# Minibinder mutations against an ANTAR domain-containing protein

The target was an ANTAR domain-containing protein from *Gordonia alkaliphila*.

Target sequence: MRGEHVTNPPSGLAAAPGTCSSAEPAEPADAMDADEVARRRATIERVKGALMFAYRLTPQQAFDLLVWRSQESNVKLYALAAAIEARISDVDLPSEARSSFDRIVHGAHEDVQRR

Starting binder sequence: SNLEREKEALEARLKALQAELEALRAAIKAAEKGDKKKAKKLKKEYKRVLKTFVDTRIKYNKVVAAL

Co-folded model of the target and the binder:
Amino acid sequence: MRGEHVTNPPSGLAAAPGTCSSAEPAEPADAMDADEVARRRATIERVKGALMFAYRLTPQQAFDLLVWRSQESNVKLYALAAAIEARISDVDLPSEARSSFDRIVHGAHEDVQRR
Amino acid sequence: SNLEREKEALEARLKALQAELEALRAAIKAAEKGDKKKAKKLKKEYKRVLKTFVDTRIKYNKVVAAL
């Protein structure tokens, strides 16, 4: 069930949300294959999710934040996202937050079933 | 306590900032249909408010961690 198409299209300051620039154009841009494009997109989307969690941002707001930090640091968007992702596993959650997240994960099917 | 009062004040501010971000996004979408100068001005304000929201959220998270 993947249906996040409704709230993401409006972009105020950044390029359209579905437009991800290549983070590393060391290779010719026209040589990057579809699998690599998809992988880089997935990295950015995972990091957007982490930012949404950490800062309680909408998906568009999380994307805008990444773009602005990318522009301010002069680091390609994908490279920035990959660097963030590499460090997310280093973050320890307090036990209360972990317990709350566990309850959400284990109970989510009930919310779907309970219409 | 002073930290609990600060937490509550920051919660209220974050709620107001989020409402402002939603209103700005709607206004930008409307302005892009006709008034590009207005849309550009609103995008600049949106960026400013989003930065303030993130900074305020960071402060809130620090206050909660200190409780």

All structures and binding outcomes here are computed predictions, with no measurements behind them.

## Mutant 1

With threonine in place of Lys43 and histidine in place of Tyr46, predicted association was strongly disfavored relative to the starting binder, the current lead. No reliable complex emerged, and both mutations were discarded. Tyr46 had hydrogen-bonded to and packed against target Asp64, while Lys43 had no stable contact, making the tyrosine the likelier loss.

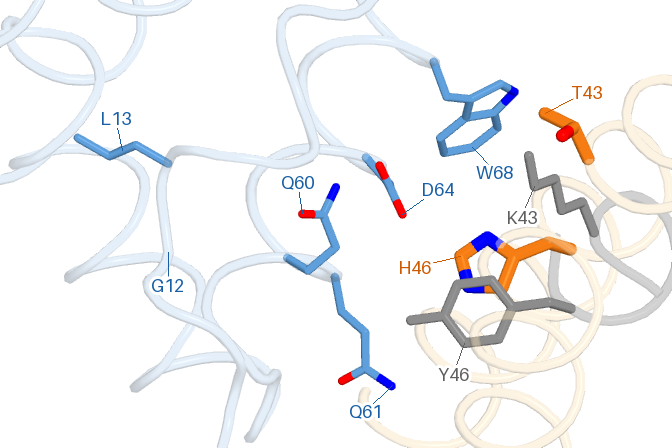
His46 and Thr43 near target Gln61, Asp64 and Trp68, with old side chains gray, new ones orange and target residues blue. Here and below, any dashes link polar atoms that lie close in one sampled model; the discussion ignores those that don't recur across predictions.

## Mutant 2

Predicted binding with serine in place of Lys43 and glutamate in place of Arg57 was about the same, so the lead stood. Glu57 replaced a like-charge pairing with target Arg56 by a salt bridge, but lost the hydrogen bond to the target's Tyr55 backbone. These effects may have canceled. Ser43 made no lasting contact.

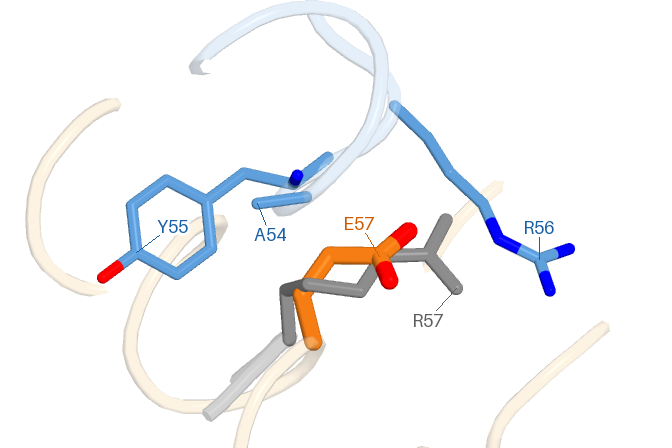
Glutamate in place of Arg57, beside target Tyr55 and Arg56.

## Mutant 3

With valine in place of Leu21, the binder's modelled hold was essentially unchanged, and the mutation was not kept. Valine packed against target Gln61, which leucine had only grazed, and binder Lys51 gained a salt bridge to target Glu72. Possibly offsetting this, binder Gln18 and Arg57 lost their hydrogen bonds.

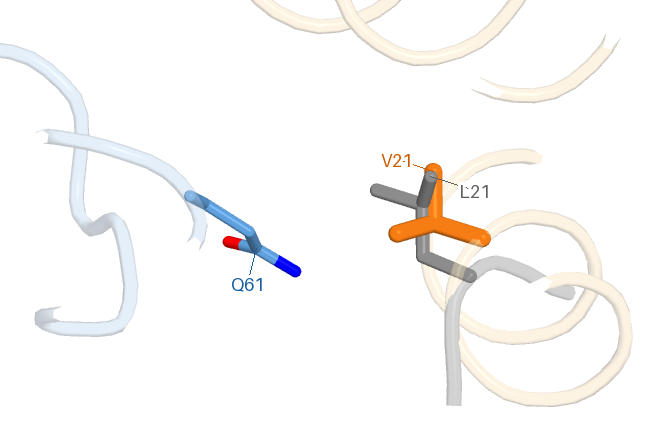
Valine in place of Leu21, beside target Gln61.

## Mutant 4

For the binder carrying lysine in place of Glu32 and leucine in place of Val54, predicted association was disfavored, and the pair was dropped. Position 32 stayed off the interface. Leu54 retained valine's packing against target Tyr55 and Leu65 and also reached Leu57. The added contact does not explain the decline, although the larger side chain may have crowded this hydrophobic patch.

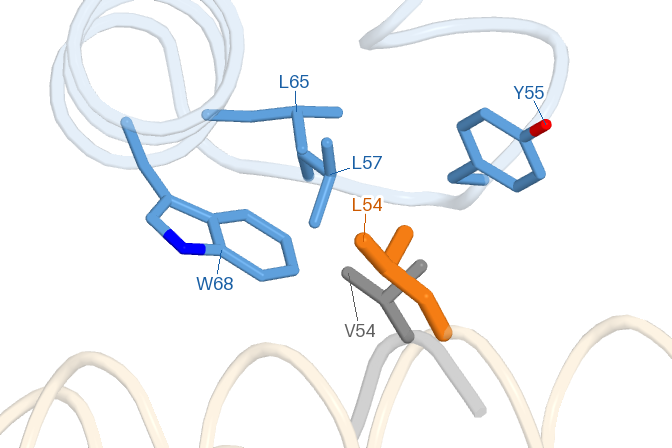
Leucine in place of Val54, among target Tyr55, Leu57, Leu65 and Trp68.

## Mutant 5

Computed binding with alanine in place of Glu32 was about the same, leaving the lead unchanged. Neither residue engaged the target consistently. The glutamate therefore seemed dispensable, which pointed toward Leu54 as the problem in mutant 4.

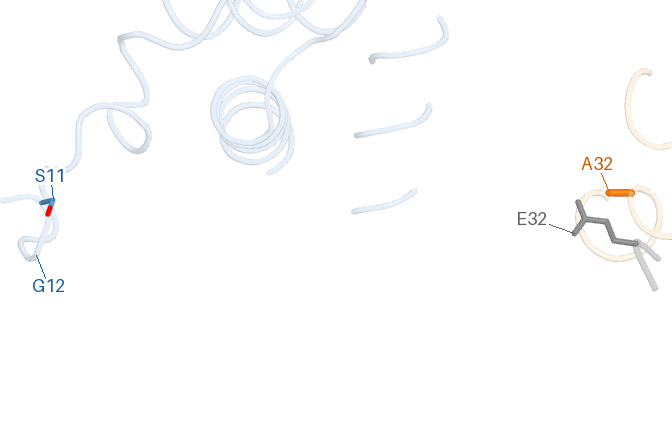
Alanine in place of Glu32, with target Ser11 and Gly12.

## Mutant 6

With glutamate in place of Leu21 and leucine in place of Lys47, the predicted hold loosened sharply, and neither was retained. Lys47 had lain against target Trp68, while Leu21 had brushed target Gln61. The binder's placement became uncertain, so losing the long lysine chain could not be separated from adding a charge at the interface edge.

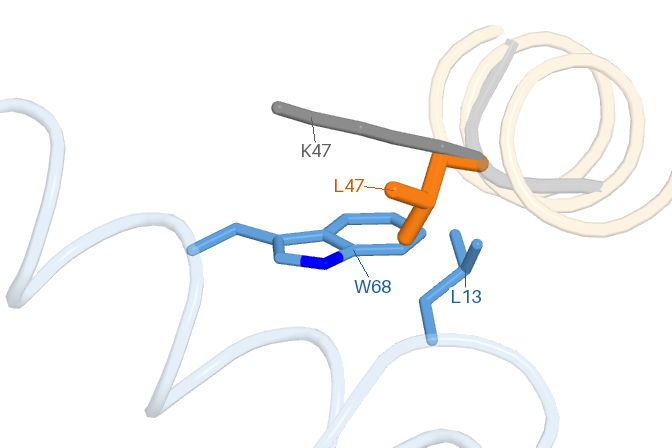
Leucine in place of Lys47, overlaid on the earlier pose, with target Leu13 and Trp68.

## Mutant 7

With serine in place of Arg25 and phenylalanine in place of Val54, predicted association was strongly disfavored, and the lead stood. No dependable binding mode was found. Arg25 had lacked a stable contact, so an oversized ring where valine met target Tyr55 and Leu65 was the more plausible cause.

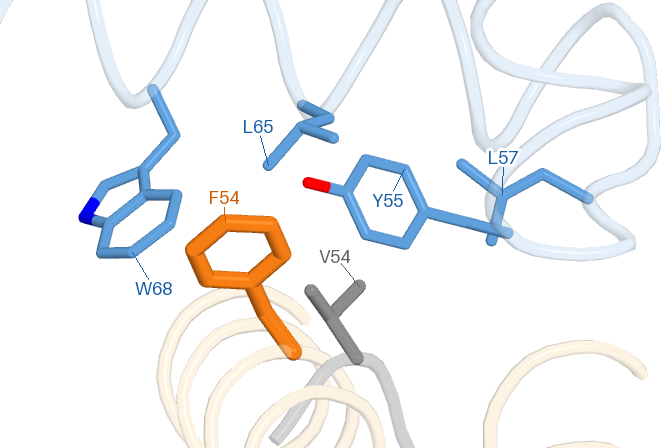
Phenylalanine in place of Val54, among target Tyr55, Leu57, Leu65 and Trp68.

## Mutant 8

Predicted binding with glutamine in place of Glu32 and tryptophan in place of Phe53 was much weaker, and both were discarded. The complex could not be modelled reliably. Since position 32 had tolerated alanine, the bulky indole may have fitted poorly where Phe53 had rested on target Leu57.

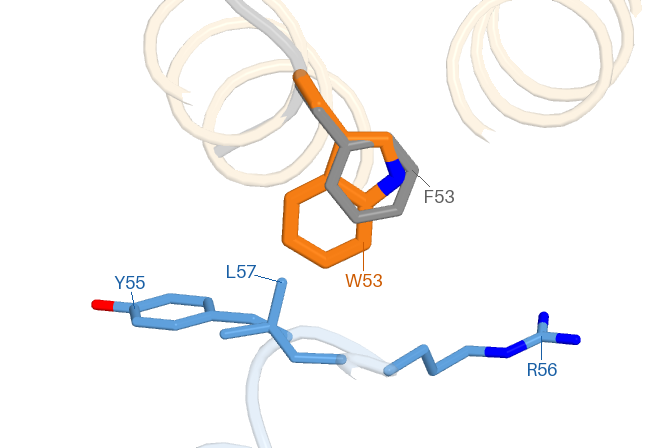
Tryptophan in place of Phe53, overlaid on the earlier pose, with target Tyr55, Arg56 and Leu57.

## Mutant 9

With valine in place of Leu50 and leucine in place of Asn61, the computed hold loosened greatly, and the pair was dropped. No trustworthy pose remained. Leu50 had packed against target Gln61 and Asp64, which a shorter side chain might not reach. Asn61 had only skimmed target Ala54, but its replacement could also have contributed.

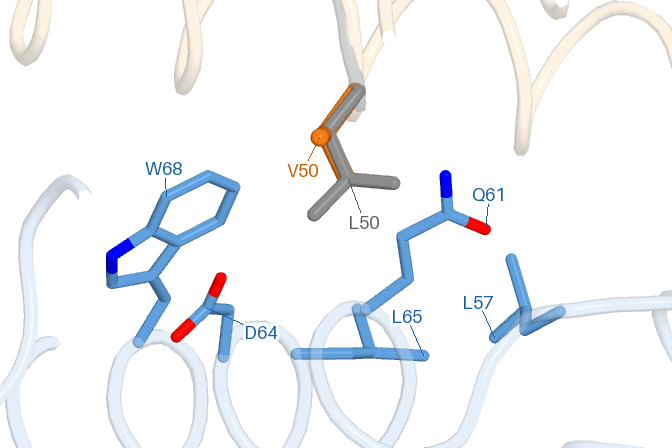
Valine in place of Leu50, overlaid on the earlier pose, with target Gln61, Asp64, Leu65 and Trp68.

## Mutant 10

For the binder carrying serine in place of Gln18 and aspartate in place of Phe53, predicted association was strongly disfavored, so neither was kept. Its position on the target was unresolved. Serine may have been too short for Gln18's hydrogen bond to target Gln61, and aspartate is a poor partner for the target's nonpolar Leu57.

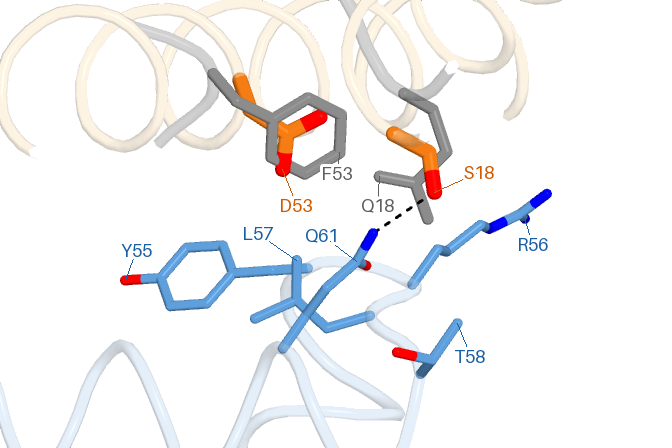
Asp53 and Ser18 with target Tyr55, Arg56, Leu57 and Gln61.

## Mutant 11

Modelled binding with lysine in place of Arg13 and glutamate in place of Ala30 was about the same, and the lead stood. Both first-helix positions lacked persistent target contacts before and after, consistent with their tolerance.

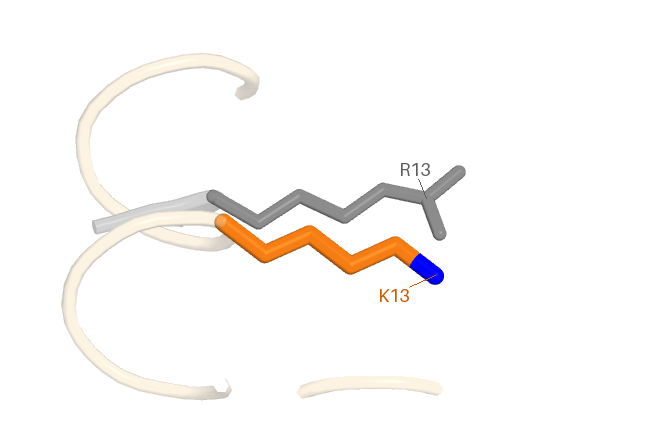
Lysine in place of Arg13, with no target residue close enough to be drawn.

## Mutant 12

With glutamine in place of Arg25, the predicted hold tightened, and this mutant became the current lead. Arginine had found no regular partner, whereas Gln25 hydrogen-bonded to target Gln61, already engaged by binder Gln18. Amides can both donate and accept hydrogen bonds, and this pairing probably explained the gain.

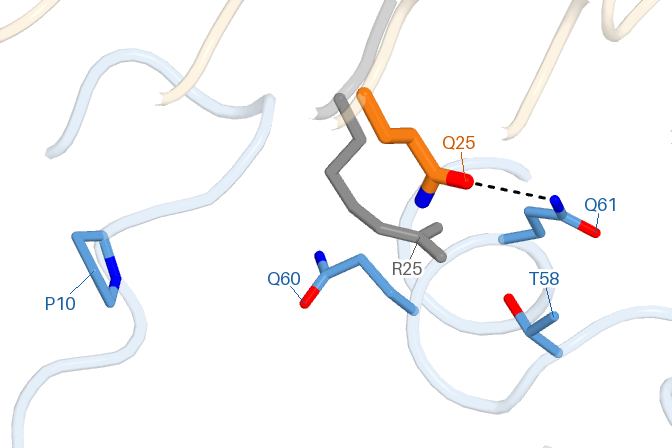
Glutamine in place of Arg25, near target Thr58, Gln60 and Gln61.

## Mutant 13

With tyrosine in place of Leu50 and phenylalanine in place of Val54, predicted association was strongly disfavored relative to the new lead, which was retained. Leu50 had packed against target Asp64 and Leu65; Tyr50 instead met Gln61 and Trp68 and hydrogen-bonded to the Gln61 backbone. Phe54 kept valine's partners, but the binder shifted and Gln25 lost its hydrogen bond, suggesting excess bulk.

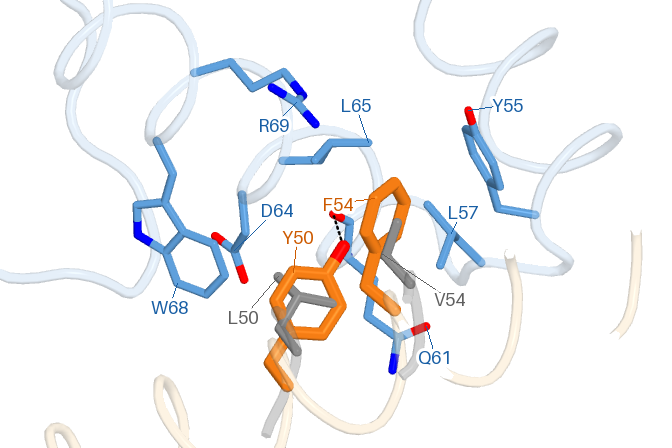
Tyr50 and Phe54 with target Tyr55, Gln61, Asp64, Leu65 and Trp68.

## Mutant 14

Predicted binding with lysine in place of Phe53 was much weaker, and the mutation was not adopted. Lysine preserved packing against target Leu57 and added a hydrogen bond to the target's Arg56 backbone, while binder Gln18 lost its bond to target Gln61. The contacts only partly explained so large a decline; another positive charge near binder Arg57 and target Arg56 may have contributed.

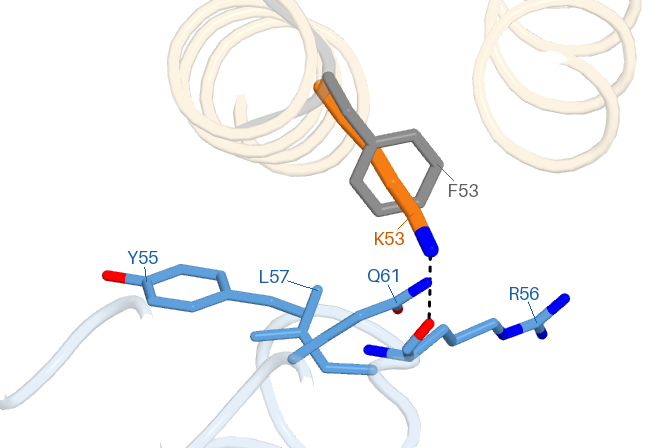
Lysine in place of Phe53, with target Tyr55, Arg56, Leu57 and Gln61.

## Mutant 15

With valine in place of Leu21 and histidine in place of Tyr46, the modelled hold loosened sharply, leaving the lead in place. No credible complex was obtained. Val21 alone had been neutral in the starting binder, so this again implicated His46, which may not reproduce tyrosine's reach to target Asp64.

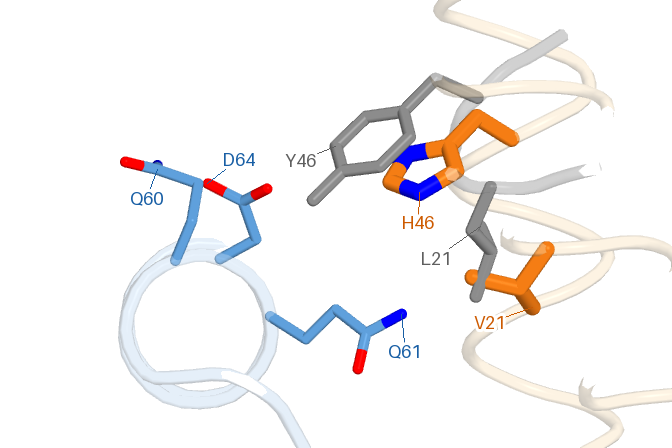
His46 and Val21 with target Gln60, Gln61 and Asp64.

## Mutant 16

For the binder carrying tyrosine in place of Lys47 and tryptophan in place of Ile58, predicted association was strongly disfavored, and both were discarded. Tyr47 kept contact with target Trp68 and added Asp64. However, Trp58 scarcely reached target Tyr55, against which isoleucine had packed, and binder Arg57 lost its backbone hydrogen bond there. Disruption around Tyr55 was a plausible cause.

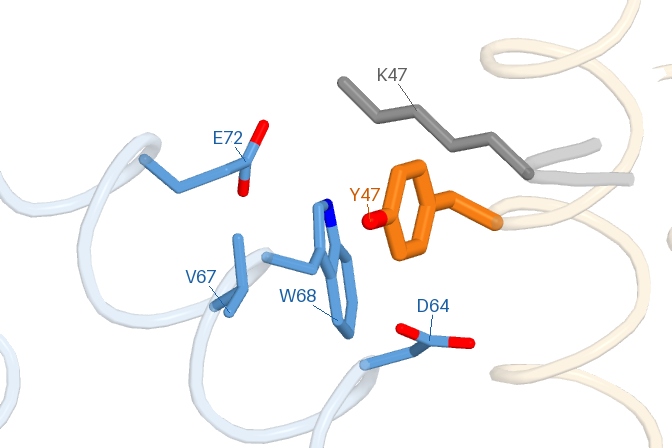
Tyrosine in place of Lys47, with target Asp64, Trp68 and Glu72.

## Mutant 17

Computed binding with methionine in place of Arg57 and arginine in place of Tyr60 was stronger, making this the current lead. Met57 gave up the backbone hydrogen bond but still packed against target Tyr55 and Arg56, without a repelling charge. Binder Glu11 gained a salt bridge to Arg56. Unlike the uninvolved tyrosine, Arg60 brought its own positive charge near Arg56, so charge relief was an incomplete explanation. Neither mutation could be credited alone.

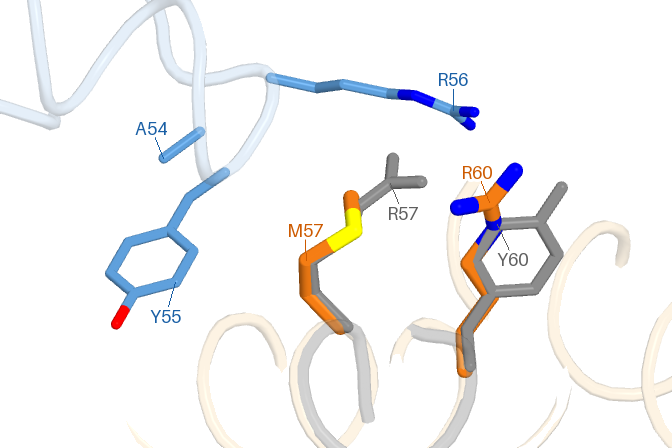
Met57 and Arg60 with target Ala54, Tyr55 and Arg56.

## Mutant 18

With aspartate in place of Leu14 and lysine in place of Phe53, the predicted hold tightened, and both were carried forward. Lys53 maintained packing against target Leu57 and hydrogen-bonded to the target backbone at Tyr55 and Arg56. Asp14 lightly contacted Arg56, as leucine had not, and binder Lys47 gained a salt bridge to target Glu72. The contrast with mutant 14 suggested that Lys53 depended on its surroundings, perhaps the added aspartate or the removal of Arg57.

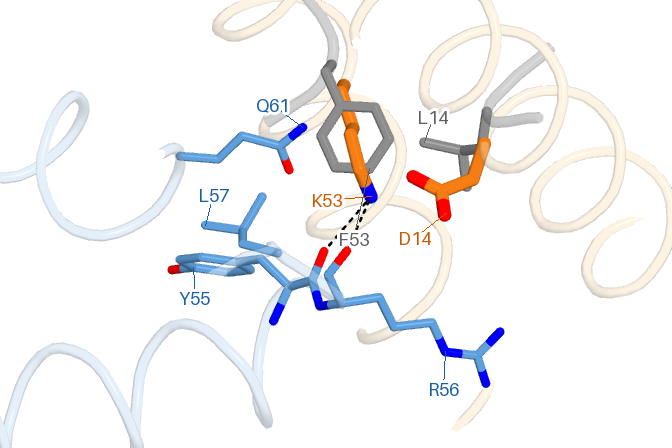
Lys53 and Asp14 with target Tyr55, Arg56, Leu57 and Gln61.

## Mutant 19

With leucine in place of Lys53 and tyrosine in place of Arg60, predicted association was strongly disfavored, and neither was kept. Leu53 still met target Leu57, but its side chain could not hydrogen-bond to the backbone. Tyr60 only grazed target Arg56, and binder Glu11 lost its salt bridge there. These polar losses apparently outweighed new packing between binder Lys51 and target Trp68.

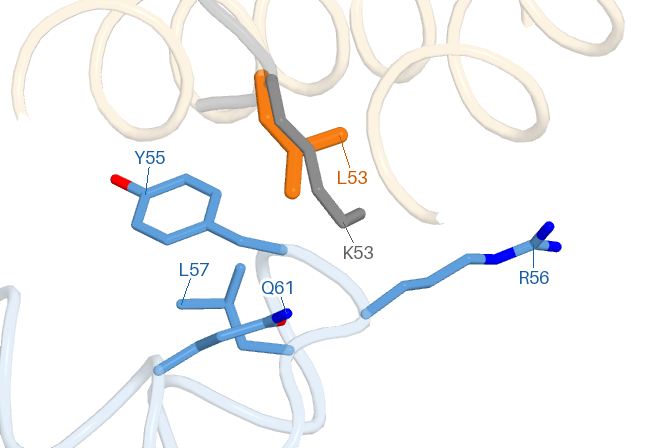
Leucine in place of Lys53, with target Tyr55, Arg56, Leu57 and Gln61.

## Final design and target preferences

Mutant 18 was best overall, combining Asp14, Gln25, Lys53, Met57 and Arg60. It had a confidently modelled interface and was predicted to bind far better than the starting binder.

Final binder sequence: SNLEREKEALEARDKALQAELEALQAAIKAAEKGDKKKAKKLKKEYKRVLKTKVDTMIKRNKVVAAL

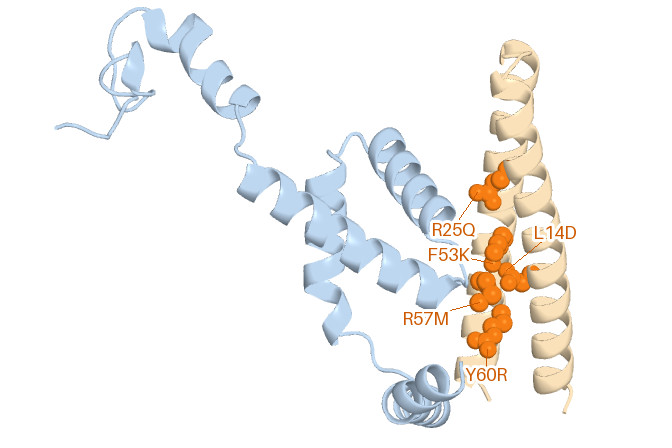
The final complex, with the target pale blue, the binder pale orange and side chains differing from the start as orange spheres.

The predictions favored moderately sized aliphatic residues at the center of the binder's second helix: Leu50 against target Gln61 and Trp68, Val54 against Tyr55 and Leu65, and Ile58 against Tyr55. Around them, binder Tyr46 hydrogen-bonded to target Asp64, and the amides of binder Gln18 and Gln25 paired with target Gln61. Binder Lys47 and Lys51 complemented target Glu72, while binder Asn61 hydrogen-bonded to the target's Ala54 backbone.

Around the target's Arg56 loop, the predictions favored a combination on the binder: acidic Glu11 and Asp14, neutral Met57, Lys53 donating hydrogen bonds to the backbone, and Arg60 despite its like charge. Binder positions 13, 30 and 32 appeared to offer little. The predictions argued against histidine at 46, larger residues at 54, and Lys53 without its accompanying changes. They also disfavored mutants with valine or tyrosine at 50, tryptophan at 53 or 58, or aspartate at 53, although none of these mutations was tested alone.